Side-chain substitutions in a nanobody against an Actinomycetes PH domain-containing protein

A phenylalanine projects from a helix of the target, a Pleckstrin Homology (PH) domain-containing protein from Actinomycetes, and meets a cluster of small side chains on the starting nanobody. Beside it lie strands that mix hydrophobic and basic residues. All structures and binding effects described here are computed, and none is measured.

Target sequence: MPSIELDRERSVLRVTFSAFERLMMLRRRPLEVPFAAVTTVSAEPGWTSQVLGIRKGLVVSGYLKLATFRHPDGTRRLVTMRRGRPLLRIRLSQQTYDELLLSTPEAPALATALDRARGVSS

Starting nanobody: QLQLVESGGGLVQAGGSMRLSCAASGSIINYVDGWHRQAPGKQRELVAAIFLDATAYDDSVKGRFTISRDNTKNTVYLQMNSLKVEDTAVYYCARVKIGYGGNLDYWGQGTQVTVSS

Co-folded model of the target and the binder:
Amino acid sequence: MPSIELDRERSVLRVTFSAFERLMMLRRRPLEVPFAAVTTVSAEPGWTSQVLGIRKGLVVSGYLKLATFRHPDGTRRLVTMRRGRPLLRIRLSQQTYDELLLSTPEAPALATALDRARGVSS
Amino acid sequence: QLQLVESGGGLVQAGGSMRLSCAASGSIINYVDGWHRQAPGKQRELVAAIFLDATAYDDSVKGRFTISRDNTKNTVYLQMNSLKVEDTAVYYCARVKIGYGGNLDYWGQGTQVTVSS
Repeated sequence: MPSIELDRERSVLRVTFSAFERLMMLRRRPLEVPFAAVTTVSAEPGWTSQVLGIRKGLVVSGYLKLATFRHPDGTRRLVTMRRGRPLLRIRLSQQTYDELLLSTPEAPALATALDRARGVSS
Repeated sequence: QLQLVESGGGLVQAGGSMRLSCAASGSIINYVDGWHRQAPGKQRELVAAIFLDATAYDDSVKGRFTISRDNTKNTVYLQMNSLKVEDTAVYYCARVKIGYGGNLDYWGQGTQVTVSS
């Protein structure tokens, strides 16, 4: 599962991937997005069945997604999702990805913290 | 086309060790190899995965289990040490193609691992 941190000094969300995750998604650097780019954030108890579109990466049927997806409507998603783990859903504006789906045991706490951080004037 | 054959399962006492093998036929290019397990009454879960030199493990087995691959024999191994009763399950090897499109999963038939106290 990726490492997810809020860098409050720089007002960015930073997602750091393991070596395995980087290989599956062909990503070499951490993902950083400004708090201001976050339009919604929520936590879900686990796996979503929503249609994601064409994948680039790894999907193990019903158990693991480590991939980027492009939906026919043009929506781009970065997905690191694992069955049986809470899911953090982050909607973004004007970023490479329109939405992040990230499994982490800290999803509820991160959702609350990020929702606060995105709403604070600097 | 792709065939996966597990071996090495059986009965072992808690604290013991066991090595599972998964012999594959066919291409190894762009495949992720993995071990999954299913305990009675539970959902199948990922135990370990390997691609090139990169590995991933479930937290419950970190430090106890090691996945490895011998490319010359097209064989994937799971070394299981410090076994616990909770590790009792049917273990499946899987090979999953990385890429675009739908699911391209290949699964073995499974091998029973039973850990007795």

Residues are numbered sequentially along each chain, not by an antibody scheme. Each trial alters the reference, meaning the best binder so far, and is compared with it.

Trial 1. With Tyr100Trp + Gly102Asn + Asp105Tyr, the binder is predicted to underperform the reference by a wide margin. In the reference CDR3, Tyr100 rests on target Lys56, the Gly102 backbone hydrogen-bonds to target Arg55, and Asp105 bonds to the backbone of target Ser61. Larger side chains may disturb this arrangement, but the variant cannot be placed reliably and no single substitution can be blamed.

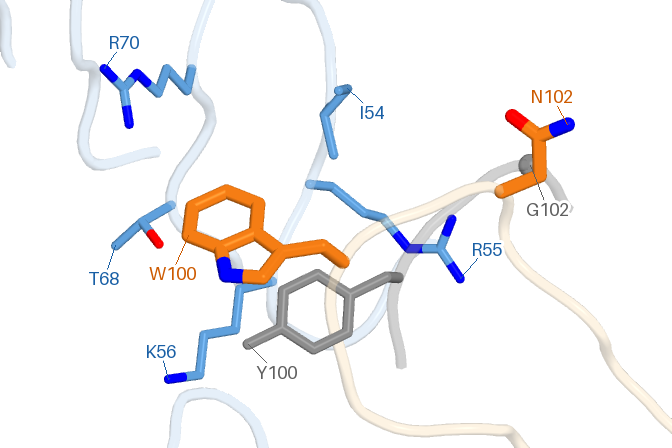
Tyr100Trp and Gly102Asn near target Arg55 and Lys56, with old side chains in gray, new ones in orange and target residues in blue. Only one of the repeated predictions is pictured each time, with dashes for its possible hydrogen bonds; the discussion ignores those that don't recur across predictions.

Trial 2. Following Asn103Thr, the complex shows essentially unchanged predicted binding. Binder Asn103 hydrogen-bonds to target Ser61, whereas threonine lies against target Val59 and Ser61. Binder Ile98 also loses contact with target Gly57. The new packing may roughly offset these losses, and Asn103 stays.

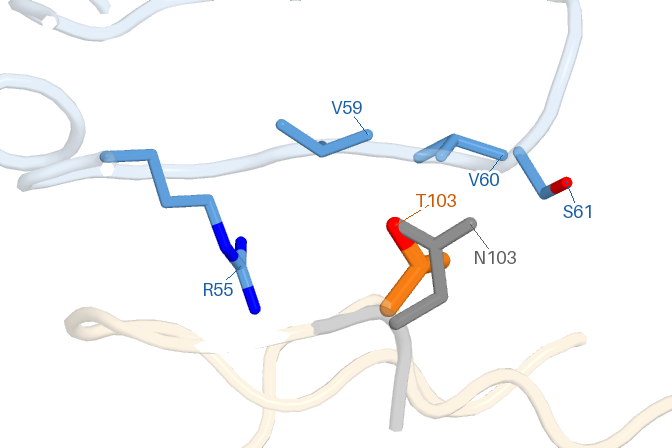
Asn103Thr beside target Val59, Val60 and Ser61.

Trial 3. If Gly99Leu + Tyr100Gln is introduced, binding is expected to be poorer. The backbone of binder Gly99 hydrogen-bonds to target Arg55 and Gly57, next to the contact between binder Tyr100 and target Lys56. The variant has no dependable bound structure, so an altered loop shape and loss of the aromatic ring both remain possible causes.

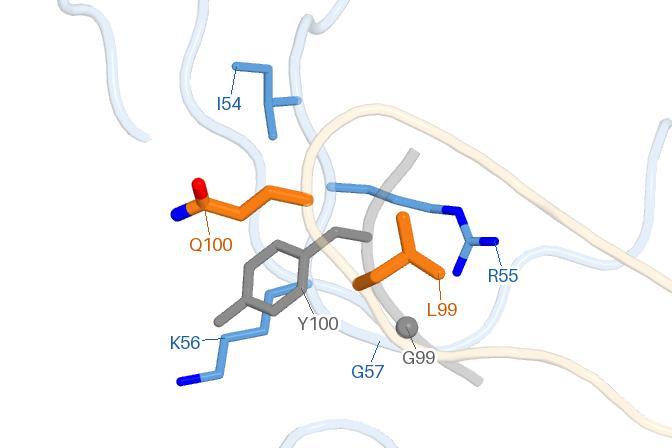
Gly99Leu and Tyr100Gln beside target Arg55, Lys56 and Gly57.

Trial 4. With Phe51Val + Thr55Trp + Asp105Ser, the binder is predicted to underperform the reference. In CDR2, Phe51 covers target Leu23 and Met24, while Thr55 only grazes target Phe20. Valine offers less hydrophobic surface, and serine may fall short of the target Ser61 backbone that Asp105 reaches. The variant's placement is uncertain, and the effects cannot be separated.

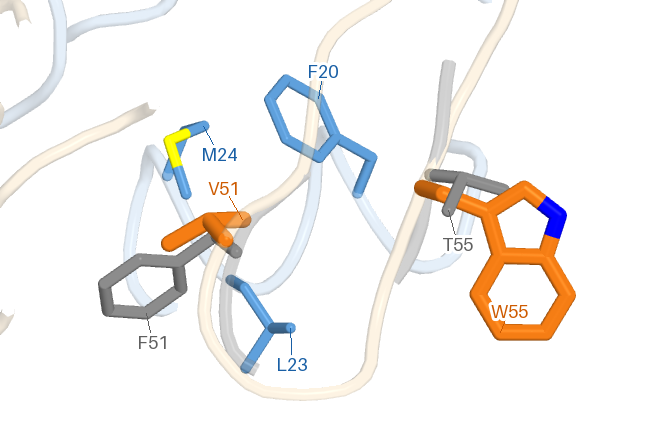
Phe51Val and Thr55Trp, overlaid on the reference pose, near target Phe20, Leu23 and Met24.

Trial 5. Following Asp105Ile, the complex shows severely impaired predicted binding. An isoleucine side chain cannot reproduce the aspartate's hydrogen bond to the backbone of target Ser61. No reliable pose emerges, but this single substitution suggests that the polar contact matters in the starting design.

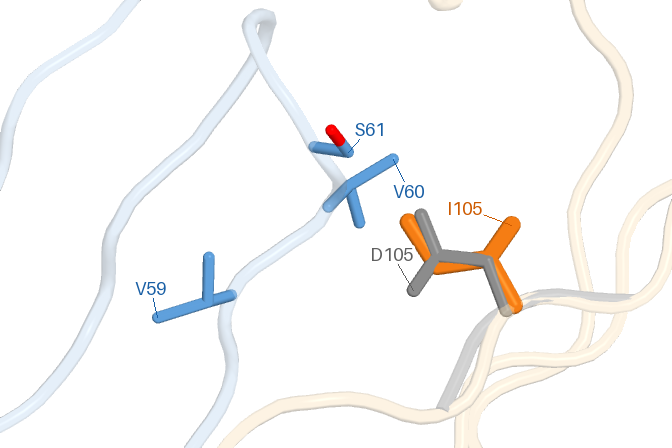
Asp105Ile, overlaid on the reference pose, near target Val59, Val60 and Ser61.

Trial 6. If Ala54Val is made, predicted binding is comparable. Binder Ala54 in CDR2 touches target Phe20, and valine extends this contact to Ala19 and Leu23 on the same helix. The broader coverage brings no evident benefit, so alanine stays.

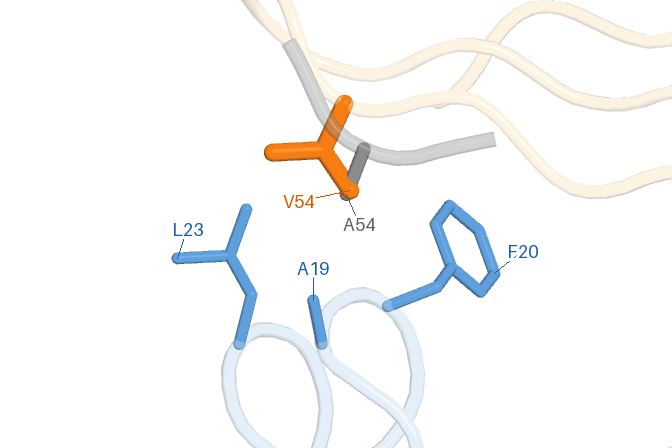
Ala54Val beside target Ala19, Phe20 and Leu23.

Trial 7. With Gly101Tyr, the binder is predicted to underperform the reference. Gly101 in CDR3 makes only marginal contact with target Arg55, and the variant cannot be positioned with confidence. Contacts do not explain the result, although the loop may need the backbone freedom of glycine.

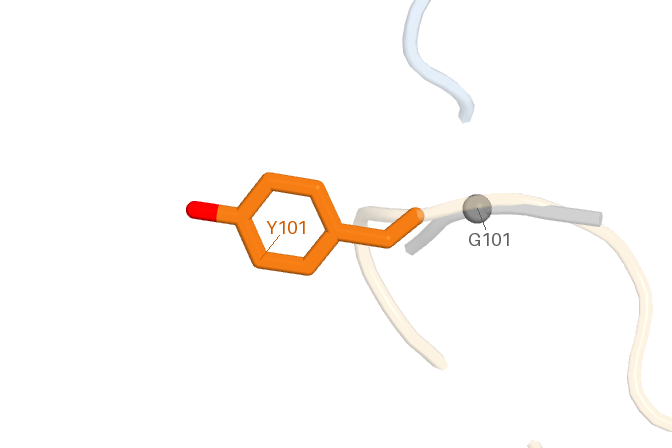
Gly101Tyr, with no target residue close enough to be drawn.

Trial 8. Following Phe51Trp, the complex shows greatly impaired binding in the prediction. The binder's phenyl ring sits against target Leu23 and Met24, whereas the tryptophan variant finds no well-defined placement. Both side chains are aromatic, which suggests that the larger indole has the wrong size or shape for this part of the helix.

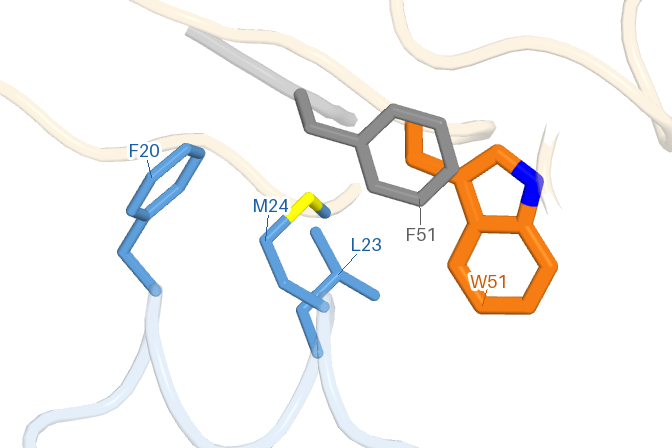
Phe51Trp near target Phe20, Leu23 and Met24.

Trial 9. If Ala56Leu is made, binding is expected to be far better. Both residues at this CDR2 position contact target Phe20, but leucine plausibly covers the ring more fully. Elsewhere, binder Gln43 and Asp58 gain hydrogen bonds to target Arg83 and Tyr63, respectively, and binder Leu52 reaches target Leu23. Binder Val96 leaves target Val60, and binder Asn103 and Asp105 lose their bonds to target Ser61, so the gain may reflect a wider resettling of the interface. This variant becomes the reference.

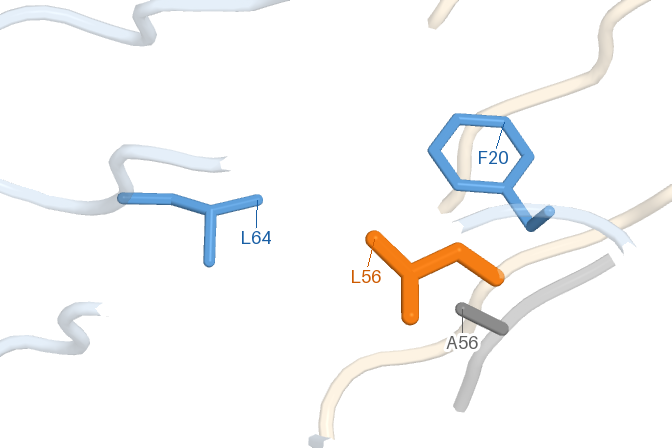
Ala56Leu beside target Phe20 and Leu64.

Trial 10. With Leu56Val + Asp58Ser + Gly101Asp, the binder is predicted to fall far below the reference. The substitutions shorten the side chain on target Phe20 and remove the carboxylate that bonds to target Tyr63 and pairs with target Arg82. They also replace a glycine whose backbone now bonds to that of target Arg55. Any of these could contribute, and the variant yields no trustworthy pose.

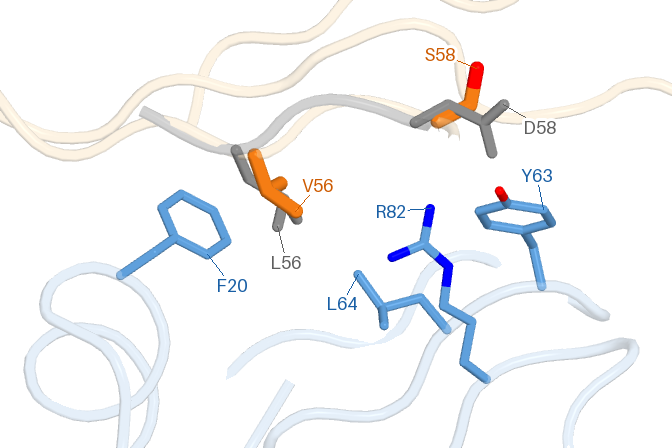
Asp58Ser and Leu56Val near target Phe20, Tyr63, Leu64 and Arg82.

Trial 11. Following Lys97Pro, the complex shows improved predicted binding. This CDR3 residue hydrogen-bonds through its backbone to target Arg55 both before and after, so contacts do not account for the gain. Proline restricts backbone rotation and may help hold the loop in its bound shape. Pro97 is carried forward.

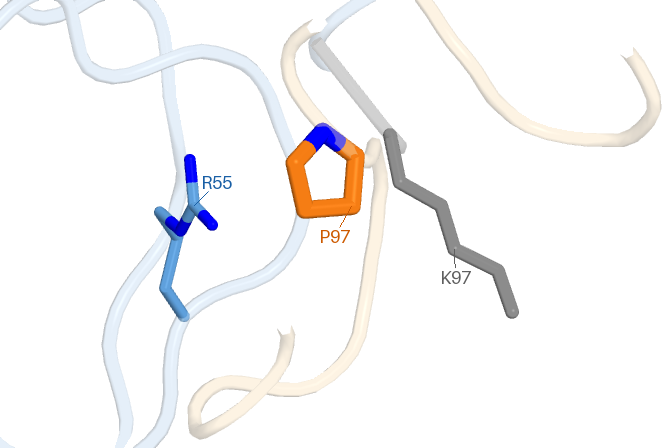
Lys97Pro beside target Arg55.

Trial 12. If Ala49Lys + Ile50Leu + Leu56His is introduced, binding is expected to be far poorer. Binder Ala49 and Leu56 both lie against target Phe20, which binder Ile50 only brushes. Charged or polar groups probably suit this hydrophobic ring badly, though the variant's geometry is unresolved and no substitution is isolated.

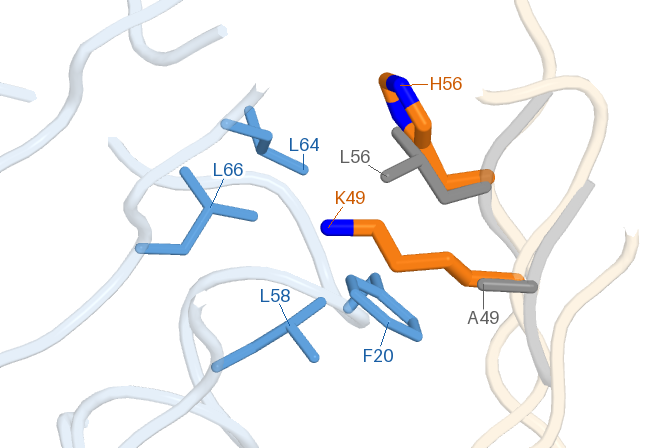
Ala49Lys and Leu56His, overlaid on the reference pose, near target Phe20, Leu58, Leu64 and Leu66.

Trial 13. With Ala54Glu + Val96Ile, the binder is predicted to outperform the reference. Glutamate keeps the contacts that Ala54 now makes with target Ala19 and Phe20 and adds Leu23, presumably through its methylene groups. In CDR3, isoleucine retains valine's contact with target Leu58 and offers slightly more hydrophobic surface. Either substitution could be responsible, and both enter the reference.

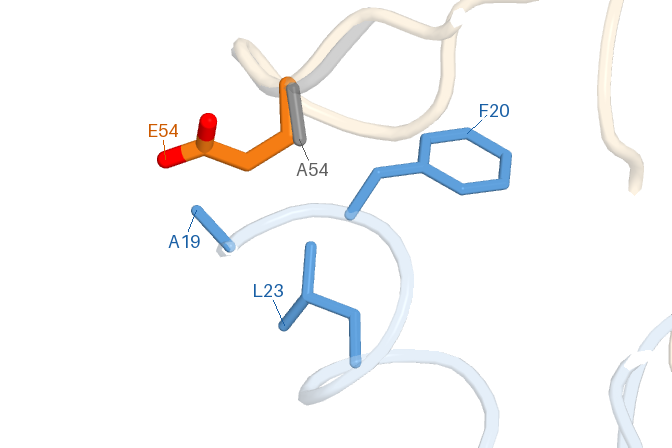
Ala54Glu beside target Ala19, Phe20 and Leu23.

Trial 14. Following Glu54Met, the complex shows impaired predicted binding. Methionine touches target Ala19, Phe20 and Leu23, just as glutamate does. Binder Phe51 loses a contact it has acquired with target Phe20, while binder Gly99 regains a backbone hydrogen bond with target Gly57. Methionine may disturb the neighboring aromatic packing despite being more hydrophobic, and the reference keeps glutamate.

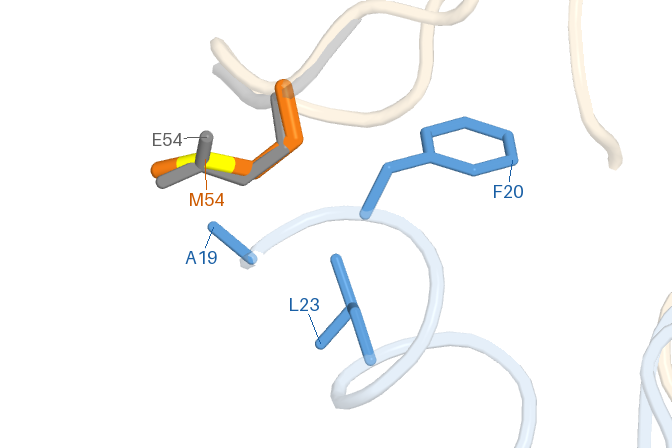
Glu54Met beside target Ala19, Phe20 and Leu23.

Trial 15. If Glu54Ala + Gly99Asn + Tyr100Lys is introduced, binding is expected to be better. The restored alanine gives up target Leu23 but keeps Ala19 and Phe20. Binder Gly99 lightly touches target Arg55 and Gly57, and asparagine only skims Arg55. Binder position 100 shifts from target Lys56 to Arg55, a contact between like charges that presumably uses the aliphatic part of lysine. These contacts do not clearly explain the gain, and all three substitutions are carried forward together.

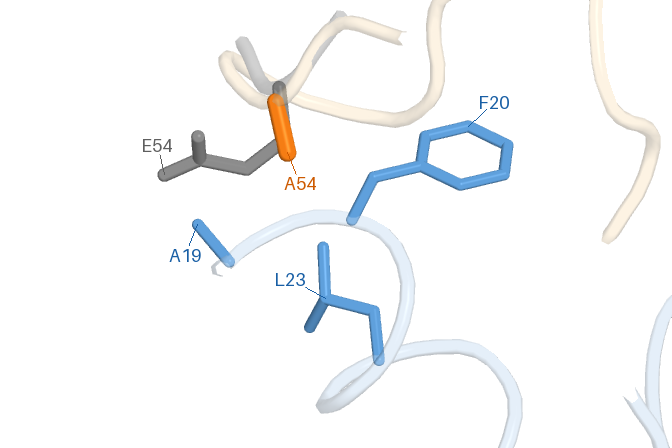
Glu54Ala beside target Ala19, Phe20 and Leu23.

Trial 16. With Asp58Tyr, the binder is predicted to underperform the reference severely. Asp58 in CDR2 hydrogen-bonds to target Tyr63 and forms a salt bridge with target Arg82, whereas tyrosine merely rests against Tyr63. Binder Phe51 also loses target Phe20. New contacts from binder Ile96 to target Val60 and from binder Asn99 to the target Gly57 backbone do not compensate, which points to the carboxylate as important.

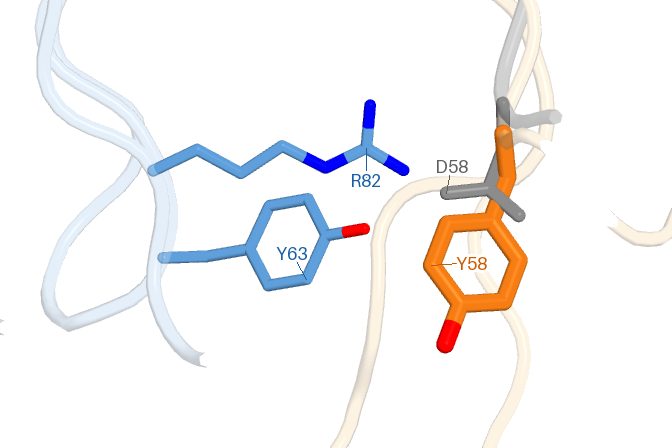
Asp58Tyr beside target Tyr63 and Arg82.

Trial 17. Following Leu52Ile + Ala54Tyr + Asp58Gln, the complex shows greatly impaired predicted binding. In CDR2, Ile52 loses leucine's contact with target Leu23, although Tyr54 now reaches that residue, and Phe51 parts from target Phe20. Neutral Gln58 scarcely meets target Tyr63 and cannot form the salt bridge. Binder Asp59 pairs with target Arg82 instead, without rescuing the variant. The result is consistent with a need for Asp58, though the other substitutions may contribute.

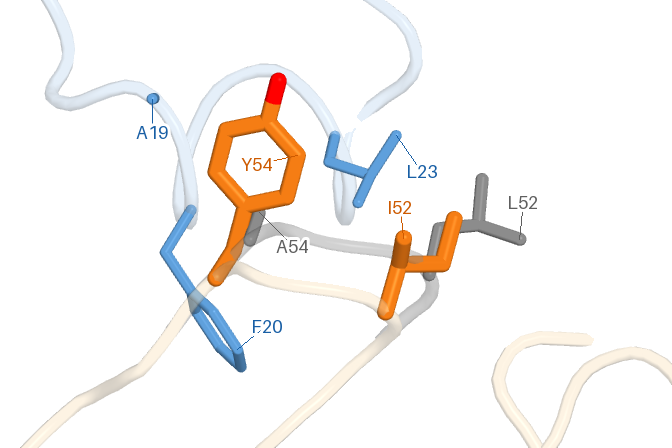
Ala54Tyr and Leu52Ile near target Ala19, Phe20 and Leu23.

The best design overall is that of trial 15, which differs from the start by Ala56Leu + Val96Ile + Lys97Pro + Gly99Asn + Tyr100Lys. It is predicted to bind far better than the starting nanobody, and its interface is modelled with confidence.

Final nanobody: QLQLVESGGGLVQAGGSMRLSCAASGSIINYVDGWHRQAPGKQRELVAAIFLDATLYDDSVKGRFTISRDNTKNTVYLQMNSLKVEDTAVYYCARIPINKGGNLDYWGQGTQVTVSS

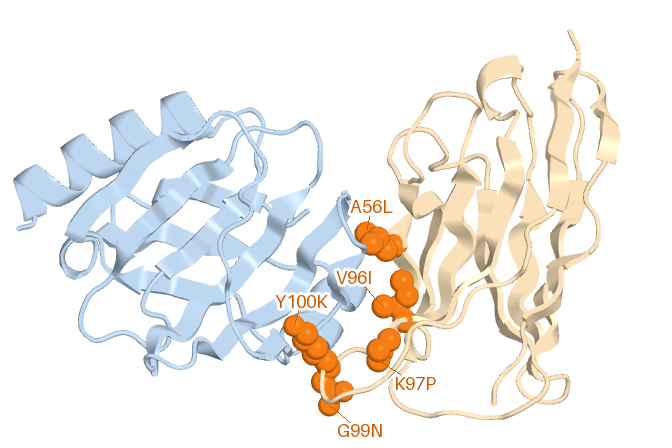
The whole final complex, with the target in pale blue, the binder in pale orange and the side chains that differ from the start as orange spheres.

The predictions favor a binder that surrounds target Phe20 with hydrophobic side chains, here Val32, Ala49, Phe51, Ala54 and Leu56, with leucine at 56 giving the clearest single gain. Binder Phe51 also covers target Leu23 and Met24, and Leu52 adds to the contact with Leu23. Binder position 54 is more permissive, as alanine, valine and glutamate all appear in variants that match or exceed their reference.

Along the target's strands, the predictions favor aspartate at binder position 58, facing target Tyr63 and Arg82. Nearby, framework Gln43 and Asp59 make polar contacts with target Arg83 and Arg85, respectively. The favored CDR3 has aliphatic side chains at 96 and 98 against target Leu58 and Met24, proline at 97 and glycine at 101, with backbone hydrogen bonds to target Arg55 and Gly57.

The predictions disfavor tryptophan at binder position 51, methionine in place of glutamate at 54, loss of the carboxylate at 58, tyrosine at 101 and, at least in the starting design, isoleucine at 105. Less certainly, they also disfavor charged or polar side chains at binder positions 49 and 56, where the binder meets target Phe20.